Target, a bacterial endonuclease: MDRQPFAYILASGKPGTLYIGATSDPAKRLHEHREGLIKGFTSRYGITRLVYFESFDDMHSAIAREKQLKKWRREWKLNLIEASNPGWVDLAPGLRLGSAIPQR

Starting nanobody, numbered sequentially along the chain: QLQLVESGGGLVQPGGSLRLSCAASGFTFSDYYMAWVRQPHGKGLEYIATIFRGGSGTYYSDSVKGRFTISRDNAKNTLYLQMNSLKPEDTAMYYCARLGGGIGGIPRYKGQGTQVTVSS

Backbone model:
Amino acid sequence: MDRQPFAYILASGKPGTLYIGATSDPAKRLHEHREGLIKGFTSRYGITRLVYFESFDDMHSAIAREKQLKKWRREWKLNLIEASNPGWVDLAPGLRLGSAIPQR
Amino acid sequence: QLQLVESGGGLVQPGGSLRLSCAASGFTFSDYYMAWVRQPHGKGLEYIATIFRGGSGTYYSDSVKGRFTISRDNAKNTLYLQMNSLKPEDTAMYYCARLGGGIGGIPRYKGQGTQVTVSS
Repeated sequence: MDRQPFAYILASGKPGTLYIGATSDPAKRLHEHREGLIKGFTSRYGITRLVYFESFDDMHSAIAREKQLKKWRREWKLNLIEASNPGWVDLAPGLRLGSAIPQR
Repeated sequence: QLQLVESGGGLVQPGGSLRLSCAASGFTFSDYYMAWVRQPHGKGLEYIATIFRGGSGTYYSDSVKGRFTISRDNAKNTLYLQMNSLKPEDTAMYYCARLGGGIGGIPRYKGQGTQVTVSS
């Protein structure tokens, strides 16, 4: 479970700025985003709240999904998040992705 | 008890058509985006079609765009996939999936699948 690739959406707020990503190691990647350890867009703008994700059996599938989601209009992404996470709750703590994600 | 039951798969020749159905129960169907995903034997999942909860918007992967049509009937709690101009590359197990399911969003909420085989 800890190694299932994700395609995911981070948000800076409700709704705030969205970031679409994929990772082969969700626990490590989400920790890195939360702690600002990856230089770039998300660290500059504090985009750390995991608001949506999908898991896959392999990284190729997760990357393909990431590319699909990046093509979606912002409105479609907002509506997707609202359907499953209307409170825009940070989903990372609830995932219990082992010890790699600090509990808050 | 969330349940998604796919049906309508089968063996078809290249160029043929199939219509898949997915009966949903155990949740408020009209509140959720729904998707069809497929998995060829021994390969990864591909999201091929997505439909907005009101049915007003759809998205298709490049591999099926123009050939497949996703639709839903919220009164019957049923999702559909019309598949036309089928190719051998479309051979896969097809799953109905509820997107953004609950806190967690992990696609635990998919059915058992229905097999589509396109072969001469």

All structures and changes in binding described here are computational predictions, not measurements.

## Candidate 1

The nanobody receives Tyr33His/Tyr59Ile/Ile106Tyr, which alter its first binding loop (CDR1), the strand following CDR2, and CDR3. The starting design, which serves as the reference, cannot be placed reliably on the target, so the old residues have no assignable contacts. The candidate ranks lower. Its placement is also uncertain, and the mutations are dropped.

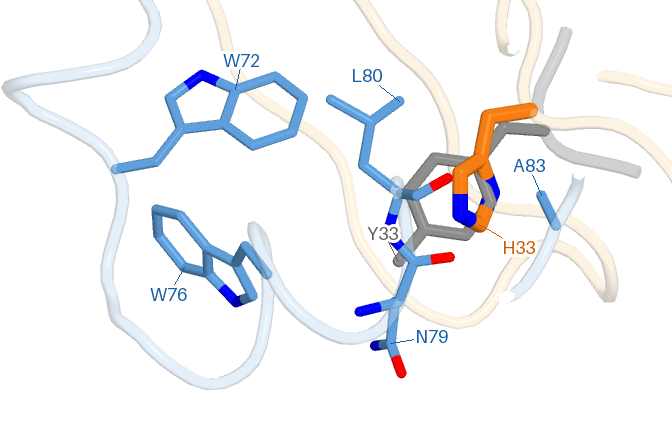
Binder Tyr33His with target Trp72, Trp76, Asn79, Leu80 and Ala83, showing the old side chain in gray, the new one in orange and target residues in blue. In every panel, a dashed line is a polar contact in that particular model; the description keeps to bonds found in a majority of the models.

## Candidate 2

Asp31Phe/Tyr59Leu/Leu99Met replaces a CDR1 charge with an aromatic ring, removes the ring at position 59 and makes the start of CDR3 more flexible in its side chain. Predicted binding is weaker than for the reference. Neither design has a dependable interface from which to read a cause.

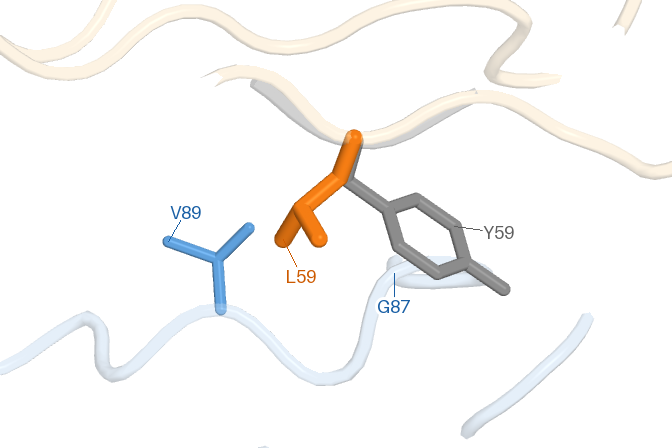
Tyr59Leu with target Gly87 and Val89, the old binder superposed on the new pose.

## Candidate 3

Gly100Val adds a branched side chain to the glycine-rich CDR3, at a position with no established target partner. The candidate comes out behind in the prediction. Valine allows fewer backbone conformations than glycine, but with the binding mode unresolved, no contact explains the loss.

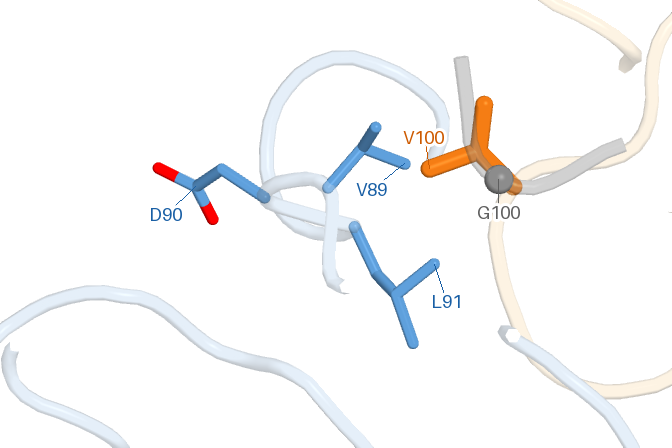
Gly100Val with target Val89, Asp90 and Leu91, the old binder superposed on the new pose.

## Candidate 4

Tyr59Ile, previously part of a triple mutation, now exchanges the aromatic side chain for a branched aliphatic one by itself. It is predicted to weaken binding. The complex remains ill defined, so the preference for tyrosine cannot be traced to a target residue.

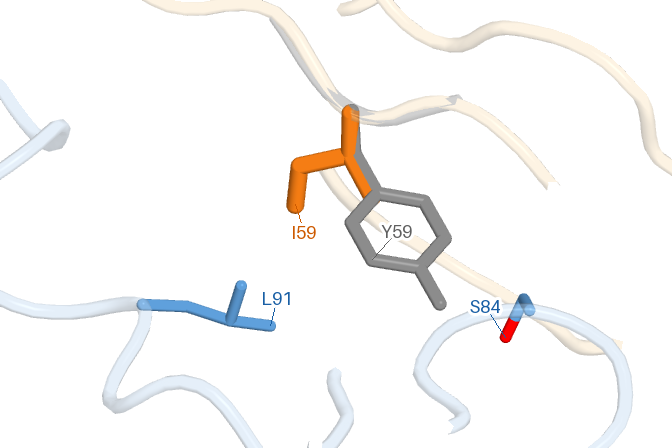
Tyr59Ile with target Ser84 and Leu91, the old binder superposed on the new pose.

## Candidate 5

Arg53Phe/Gly100Ser/Pro107Thr removes a positive charge from CDR2 and puts small hydroxyl-bearing residues in CDR3. The old residues' partners are unknown. The predicted effect is negative. No credible docking emerges, and the contributions of the mutations cannot be separated.

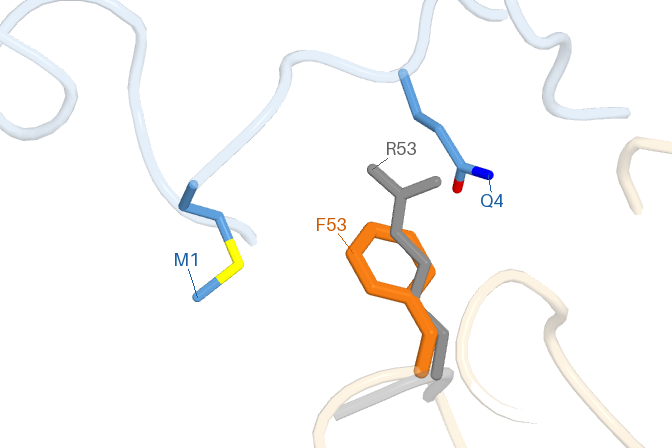
Arg53Phe with target Met1 and Gln4, the old binder superposed on the new pose.

## Candidate 6

Tyr59Met puts a flexible, unbranched side chain in place of the tyrosine. The candidate ranks lower and again has no settled orientation. Since isoleucine also falls behind, hydrophobicity alone seems insufficient here. The starting design remains the reference.

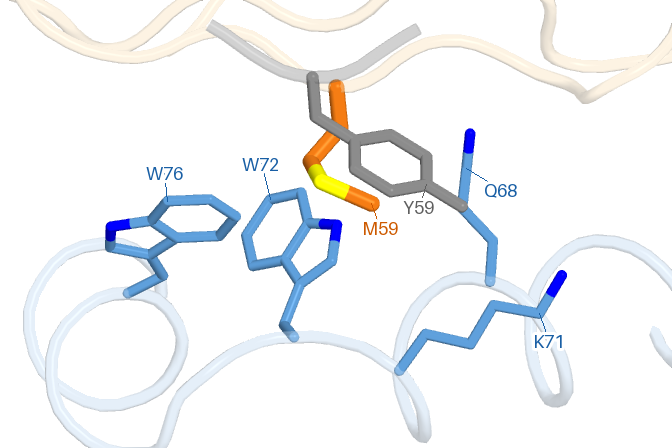
Tyr59Met with target Gln68, Lys71, Trp72 and Trp76.

## Candidate 7

Tyr33Pro replaces a large CDR1 aromatic, whose contacts are undefined, with a compact residue that restrains the backbone. Predicted binding is much stronger. The nanobody now adopts a well-defined pose, with Pro33 against Leu80 and Ala83 on a target helix. Proline plausibly fits this nonpolar patch where tyrosine is too bulky, and it may also steady the loop. This candidate becomes the reference, and Pro33 is carried forward.

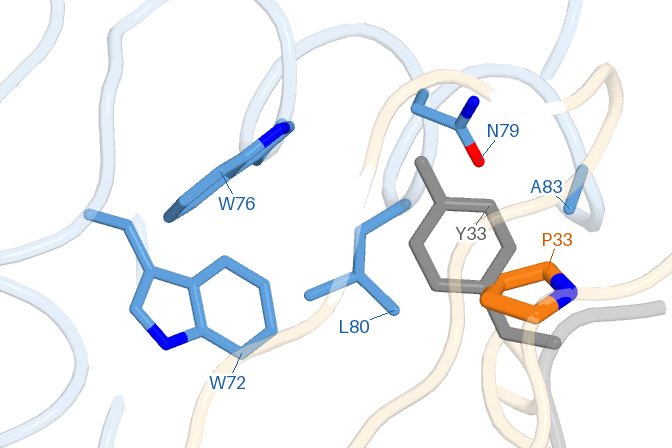
Tyr33Pro with target Trp72, Trp76, Asn79, Leu80 and Ala83.

## Candidate 8

Thr58Val/Gly102Val/Gly105Leu makes peripheral positions more hydrophobic. In the reference, Thr58 grazes target Trp76, Gly102 grazes target Phe53 and Ser84, and Gly105 lies just within reach of target Phe53 and Glu54. Predicted binding is essentially unchanged. Leu105 rests against target Glu54, but Val58 remains marginal, Val102 finds no consistent partner, and binder Tyr59 loses its packing with target Lys71. Gains and losses may cancel, and the reference stands.

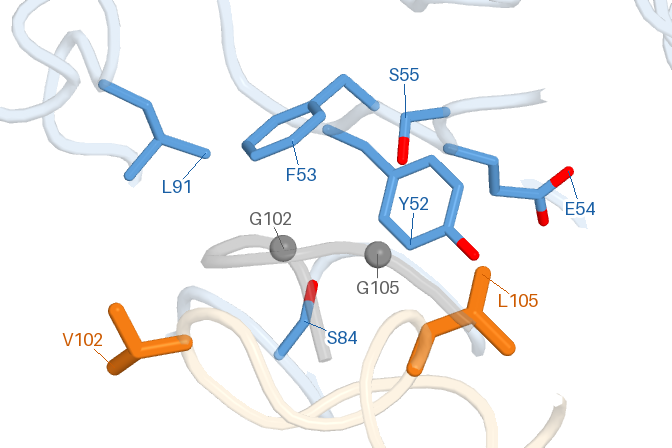
Gly105Leu and Gly102Val with target Tyr52, Phe53, Glu54, Ser55, Ser84 and Leu91.

## Candidate 9

The mutations are Ser56Asp/Tyr59Ser/Ile106Leu. Ser56 hydrogen-bonds to target Asn79 and, through its backbone, to target Trp76. Tyr59 lies against target Gln68, Lys71, Trp72 and Trp76, and Ile106 against target Glu54. The candidate ranks far lower, and the defined pose is lost. Serine probably cannot cover the surface that tyrosine does, and aspartate may disturb the hydrogen bonds, although no mutation can be singled out.

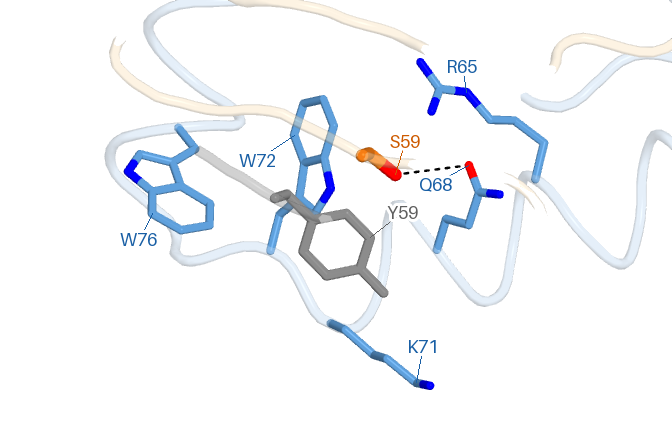
Tyr59Ser with target Arg65, Gln68, Lys71, Trp72 and Trp76.

## Candidate 10

Gly101Ala adds a methyl group to a CDR3 residue that only brushes target Ser84. The candidate comes out about level in the prediction and is not retained. Ala101 packs against target Tyr52 and makes a backbone hydrogen bond to target Ser84, while binder Ile103 gains contact with target Leu95. The methyl evidently fits, but the added contacts bring no clear predicted benefit.

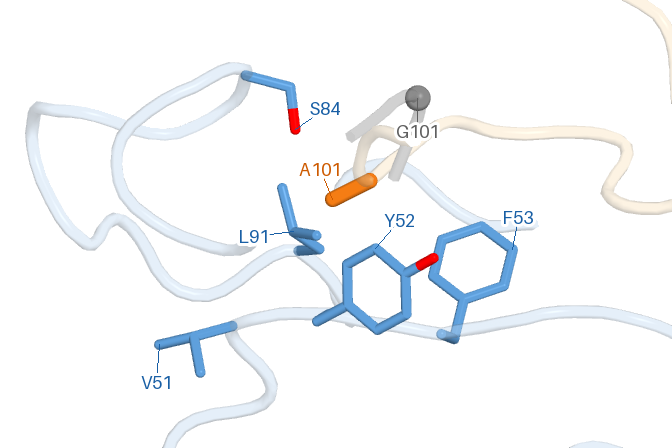
Gly101Ala with target Val51, Tyr52, Phe53, Ser84 and Leu91.

## Candidate 11

Thr58Lys/Gly100Val/Pro107Asn changes residues that make only glancing contact: Thr58 with target Trp76, Gly100 with target Tyr52, Leu80 and Ser84, and Pro107 with target Ser55. The predicted effect is strongly negative, and the nanobody can no longer be placed reliably. Such light contacts do not explain so large a loss. Replacing a glycine and a proline together may reshape CDR3, or the new charge may be poorly accommodated.

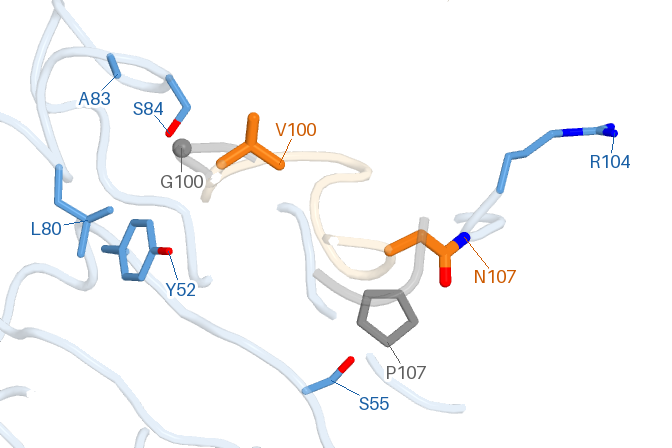
Gly100Val and Pro107Asn with target Tyr52, Ser55, Leu80, Ala83, Ser84 and Arg104.

## Candidate 12

Tyr59Phe removes the hydroxyl from the ring that lies against target Gln68, Lys71, Trp72 and Trp76. The candidate ranks about equally with the reference, which keeps its tyrosine. Phe59 contacts the same residues. This suggests that the ring does the work, offering a broad face to the tryptophans and to the aliphatic parts of glutamine and lysine, while the hydroxyl is dispensable.

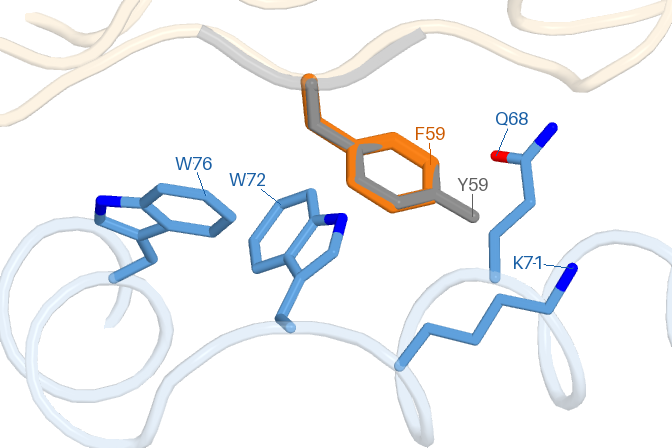
Tyr59Phe with target Gln68, Lys71, Trp72 and Trp76.

## Candidate 13

Gly105Ala slightly enlarges a CDR3 residue that skims target Phe53 and Glu54. The predicted effect is neutral, and the reference is unchanged. Ala105 makes only faint contact with target Phe53, consistent with an edge position where a methyl group has room but little to bury itself against.

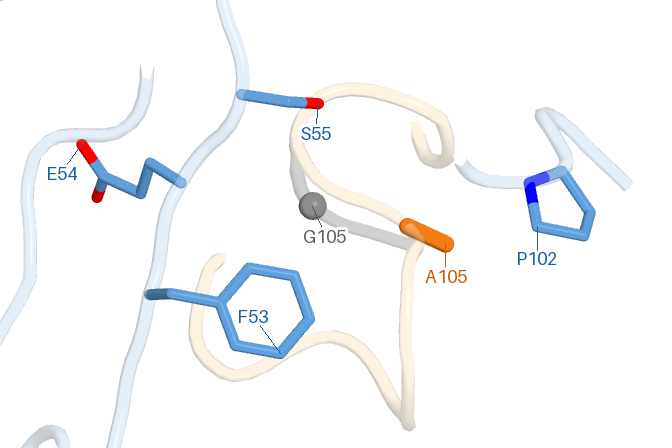
Gly105Ala with target Phe53, Glu54, Ser55 and Pro102.

## Candidate 14

Gly100Tyr introduces an aromatic side chain where glycine lightly touches target Tyr52, Leu80 and Ser84. The mutation is predicted to weaken binding greatly, and no trustworthy pose remains. The space between CDR3 and the target helix is probably too small for the ring, though the loss of glycine's backbone freedom may contribute.

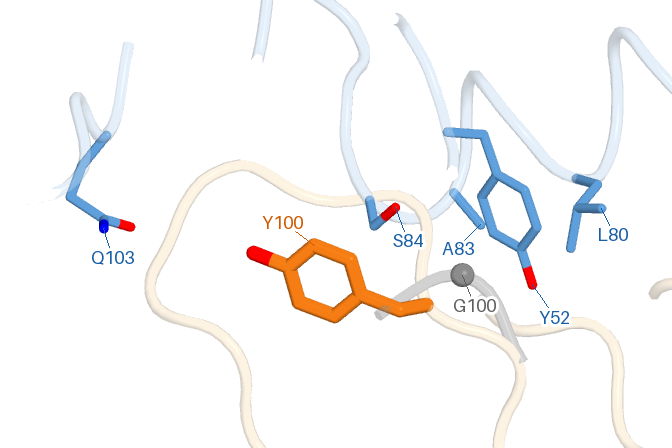
Gly100Tyr, superposed on the reference pose, with target Tyr52, Leu80, Ala83, Ser84 and Gln103.

## Candidate 15

Thr50Met/Arg53Tyr/Tyr59Ser alters CDR2 and its flanking strands. Thr50 contacts target Trp72. Arg53 hydrogen-bonds with target Asn79 and runs along target Asn79, Glu82 and Ala83, while Tyr59 covers target Gln68, Lys71, Trp72 and Trp76. The candidate comes out far behind in the prediction, with its placement unresolved. It shares Tyr59Ser with candidate 9, which casts suspicion on loss of the ring, but crowding by methionine or removal of the arginine could matter as much.

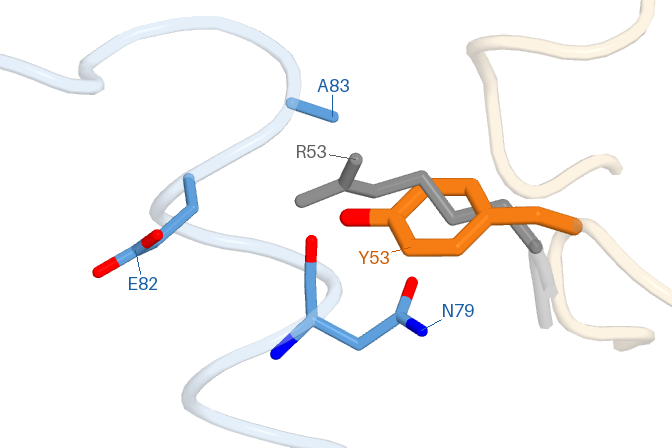
Arg53Tyr, superposed on the reference pose, with target Asn79, Glu82 and Ala83.

## Candidate 16

Phe52Ile substitutes an aliphatic side chain for the CDR2 ring that sits against target Trp72, Trp76 and Asn79. Predicted binding is much weaker, and the interface is no longer defined. Both residues are hydrophobic, so shape is the likely cause: the shorter, branched isoleucine may be unable to span the tryptophans as a flat ring does.

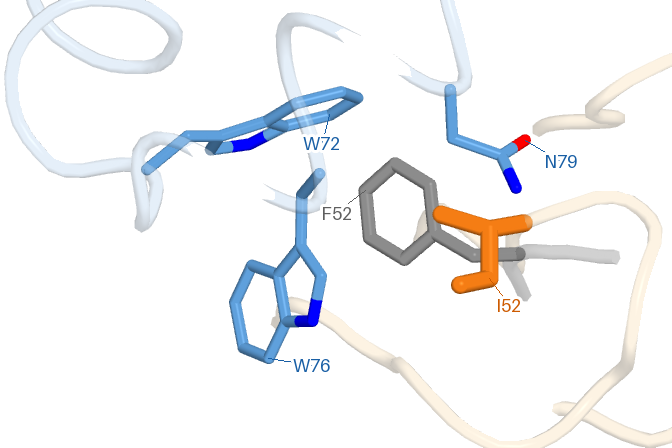
Phe52Ile with target Trp72, Trp76 and Asn79.

## Candidate 17

Phe52Tyr adds a hydroxyl to the same binder ring, next to target Trp72, Trp76 and Asn79. The candidate ranks far lower and lacks a reliable pose. Aromatic character is therefore not enough. The ring tip probably occupies a snug space, where a hydroxyl would clash or be buried without a hydrogen-bond partner. Binder position 59, by contrast, accepts either ring.

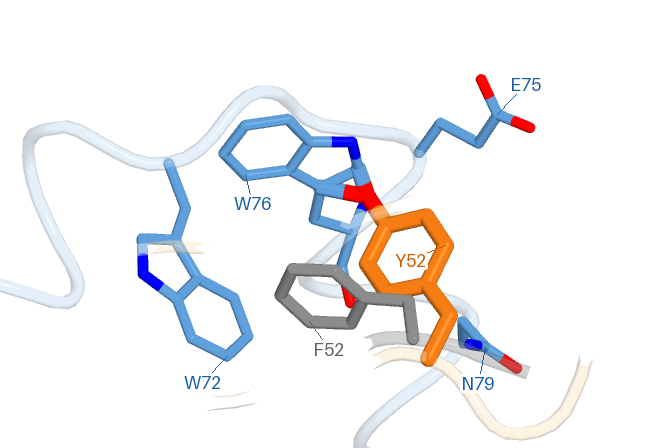
Phe52Tyr with target Trp72, Glu75, Trp76 and Asn79.

## Candidate 18

Thr58Met lengthens a side chain at a position in slight contact with target Trp76. Predicted binding hardly changes, and the mutation is not kept. Met58 touches that tryptophan just as lightly, suggesting that this side chain, unlike that of neighboring binder Tyr59, points largely away from the target.

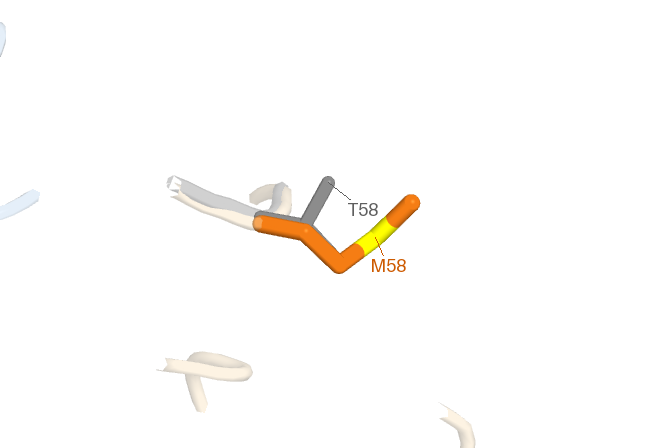
Thr58Met, with no target residue near enough to be drawn.

## Candidate 19

Gly100Val/Gly101Ala/Gly105Ala replaces three CDR3 glycines. In the reference, Gly100 brushes target Tyr52, Leu80 and Ser84, Gly101 brushes target Ser84, and Gly105 skims target Phe53 and Glu54. The combination is predicted to strengthen binding and becomes the reference. Val100 now packs against target Ser84. Ala101 meets target Tyr52 and hydrogen-bonds through its backbone to target Ser84, while Ala105 only grazes target Ser55.

No single mutation can take the credit. Each alanine is neutral alone, and Gly100Val falls behind both in the starting design and alongside Thr58Lys/Pro107Asn. Together, and with Pro33 present, these modest side chains may limit the loop's flexibility and favor a shape that fits the target.

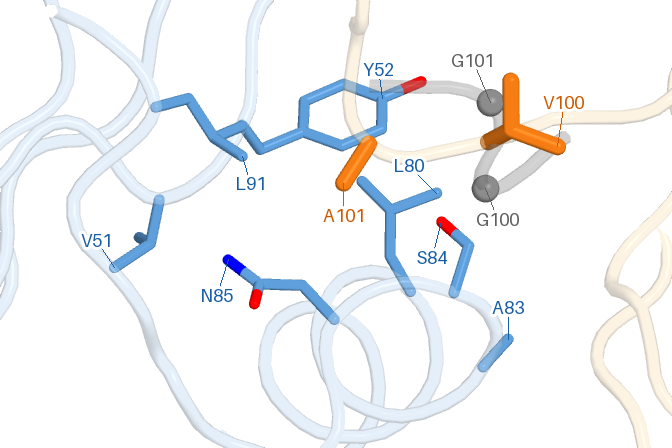
Gly101Ala and Gly100Val with target Val51, Tyr52, Leu80, Ala83, Ser84, Asn85 and Leu91.

## Final design and predicted preferences

Candidate 19 is the best design overall. It carries Tyr33Pro/Gly100Val/Gly101Ala/Gly105Ala, has a confidently modelled interface and ranks far higher than the starting nanobody.

Final sequence: QLQLVESGGGLVQPGGSLRLSCAASGFTFSDYPMAWVRQPHGKGLEYIATIFRGGSGTYYSDSVKGRFTISRDNAKNTLYLQMNSLKPEDTAMYYCARLVAGIGAIPRYKGQGTQVTVSS

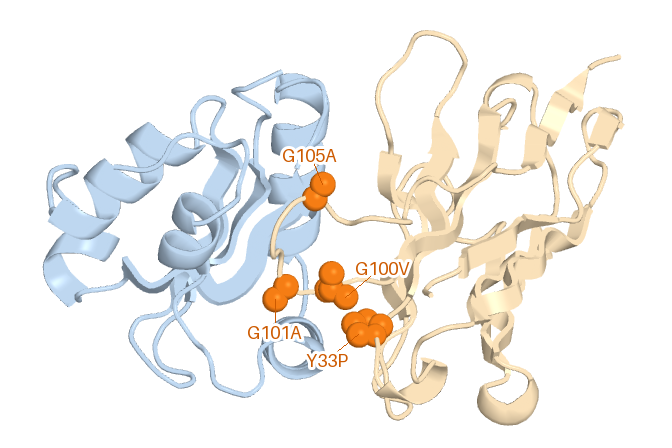
The final complex, with the target in pale blue, the binder in pale orange and side chains that differ from the start as orange spheres.

The predictions favor aromatic packing against target Trp72 and Trp76. Binder position 52 calls for phenylalanine, whereas position 59 takes tyrosine or phenylalanine. On the adjacent patch of target Leu80 and Ala83, they favor a compact proline at binder position 33, the one mutation that produces a large gain alone. In CDR3, the preferred combination is valine at 100 and alanine at 101, near target Ser84 and Tyr52, together with alanine at 105.

Other modelled contacts surround this core, although their individual importance is untested. Binder Arg53 and Ser56 hydrogen-bond with target Asn79, binder Asp62 forms a salt bridge with target Lys71, and binder Tyr47 engages target Phe56, Arg65 and Gln68. Binder Tyr32, Thr50, Leu99 and Ile106 add further packing.

The predictions disfavor isoleucine or tyrosine at binder position 52, loss of the ring at 59, and a bulky tyrosine at 100. Combined mutations that disturb Arg53, Ser56 or Pro107 also fare poorly, with the cause unresolved. Extra hydrophobic bulk at peripheral positions 58, 102 and 105 is tolerated, but by itself offers no predicted gain.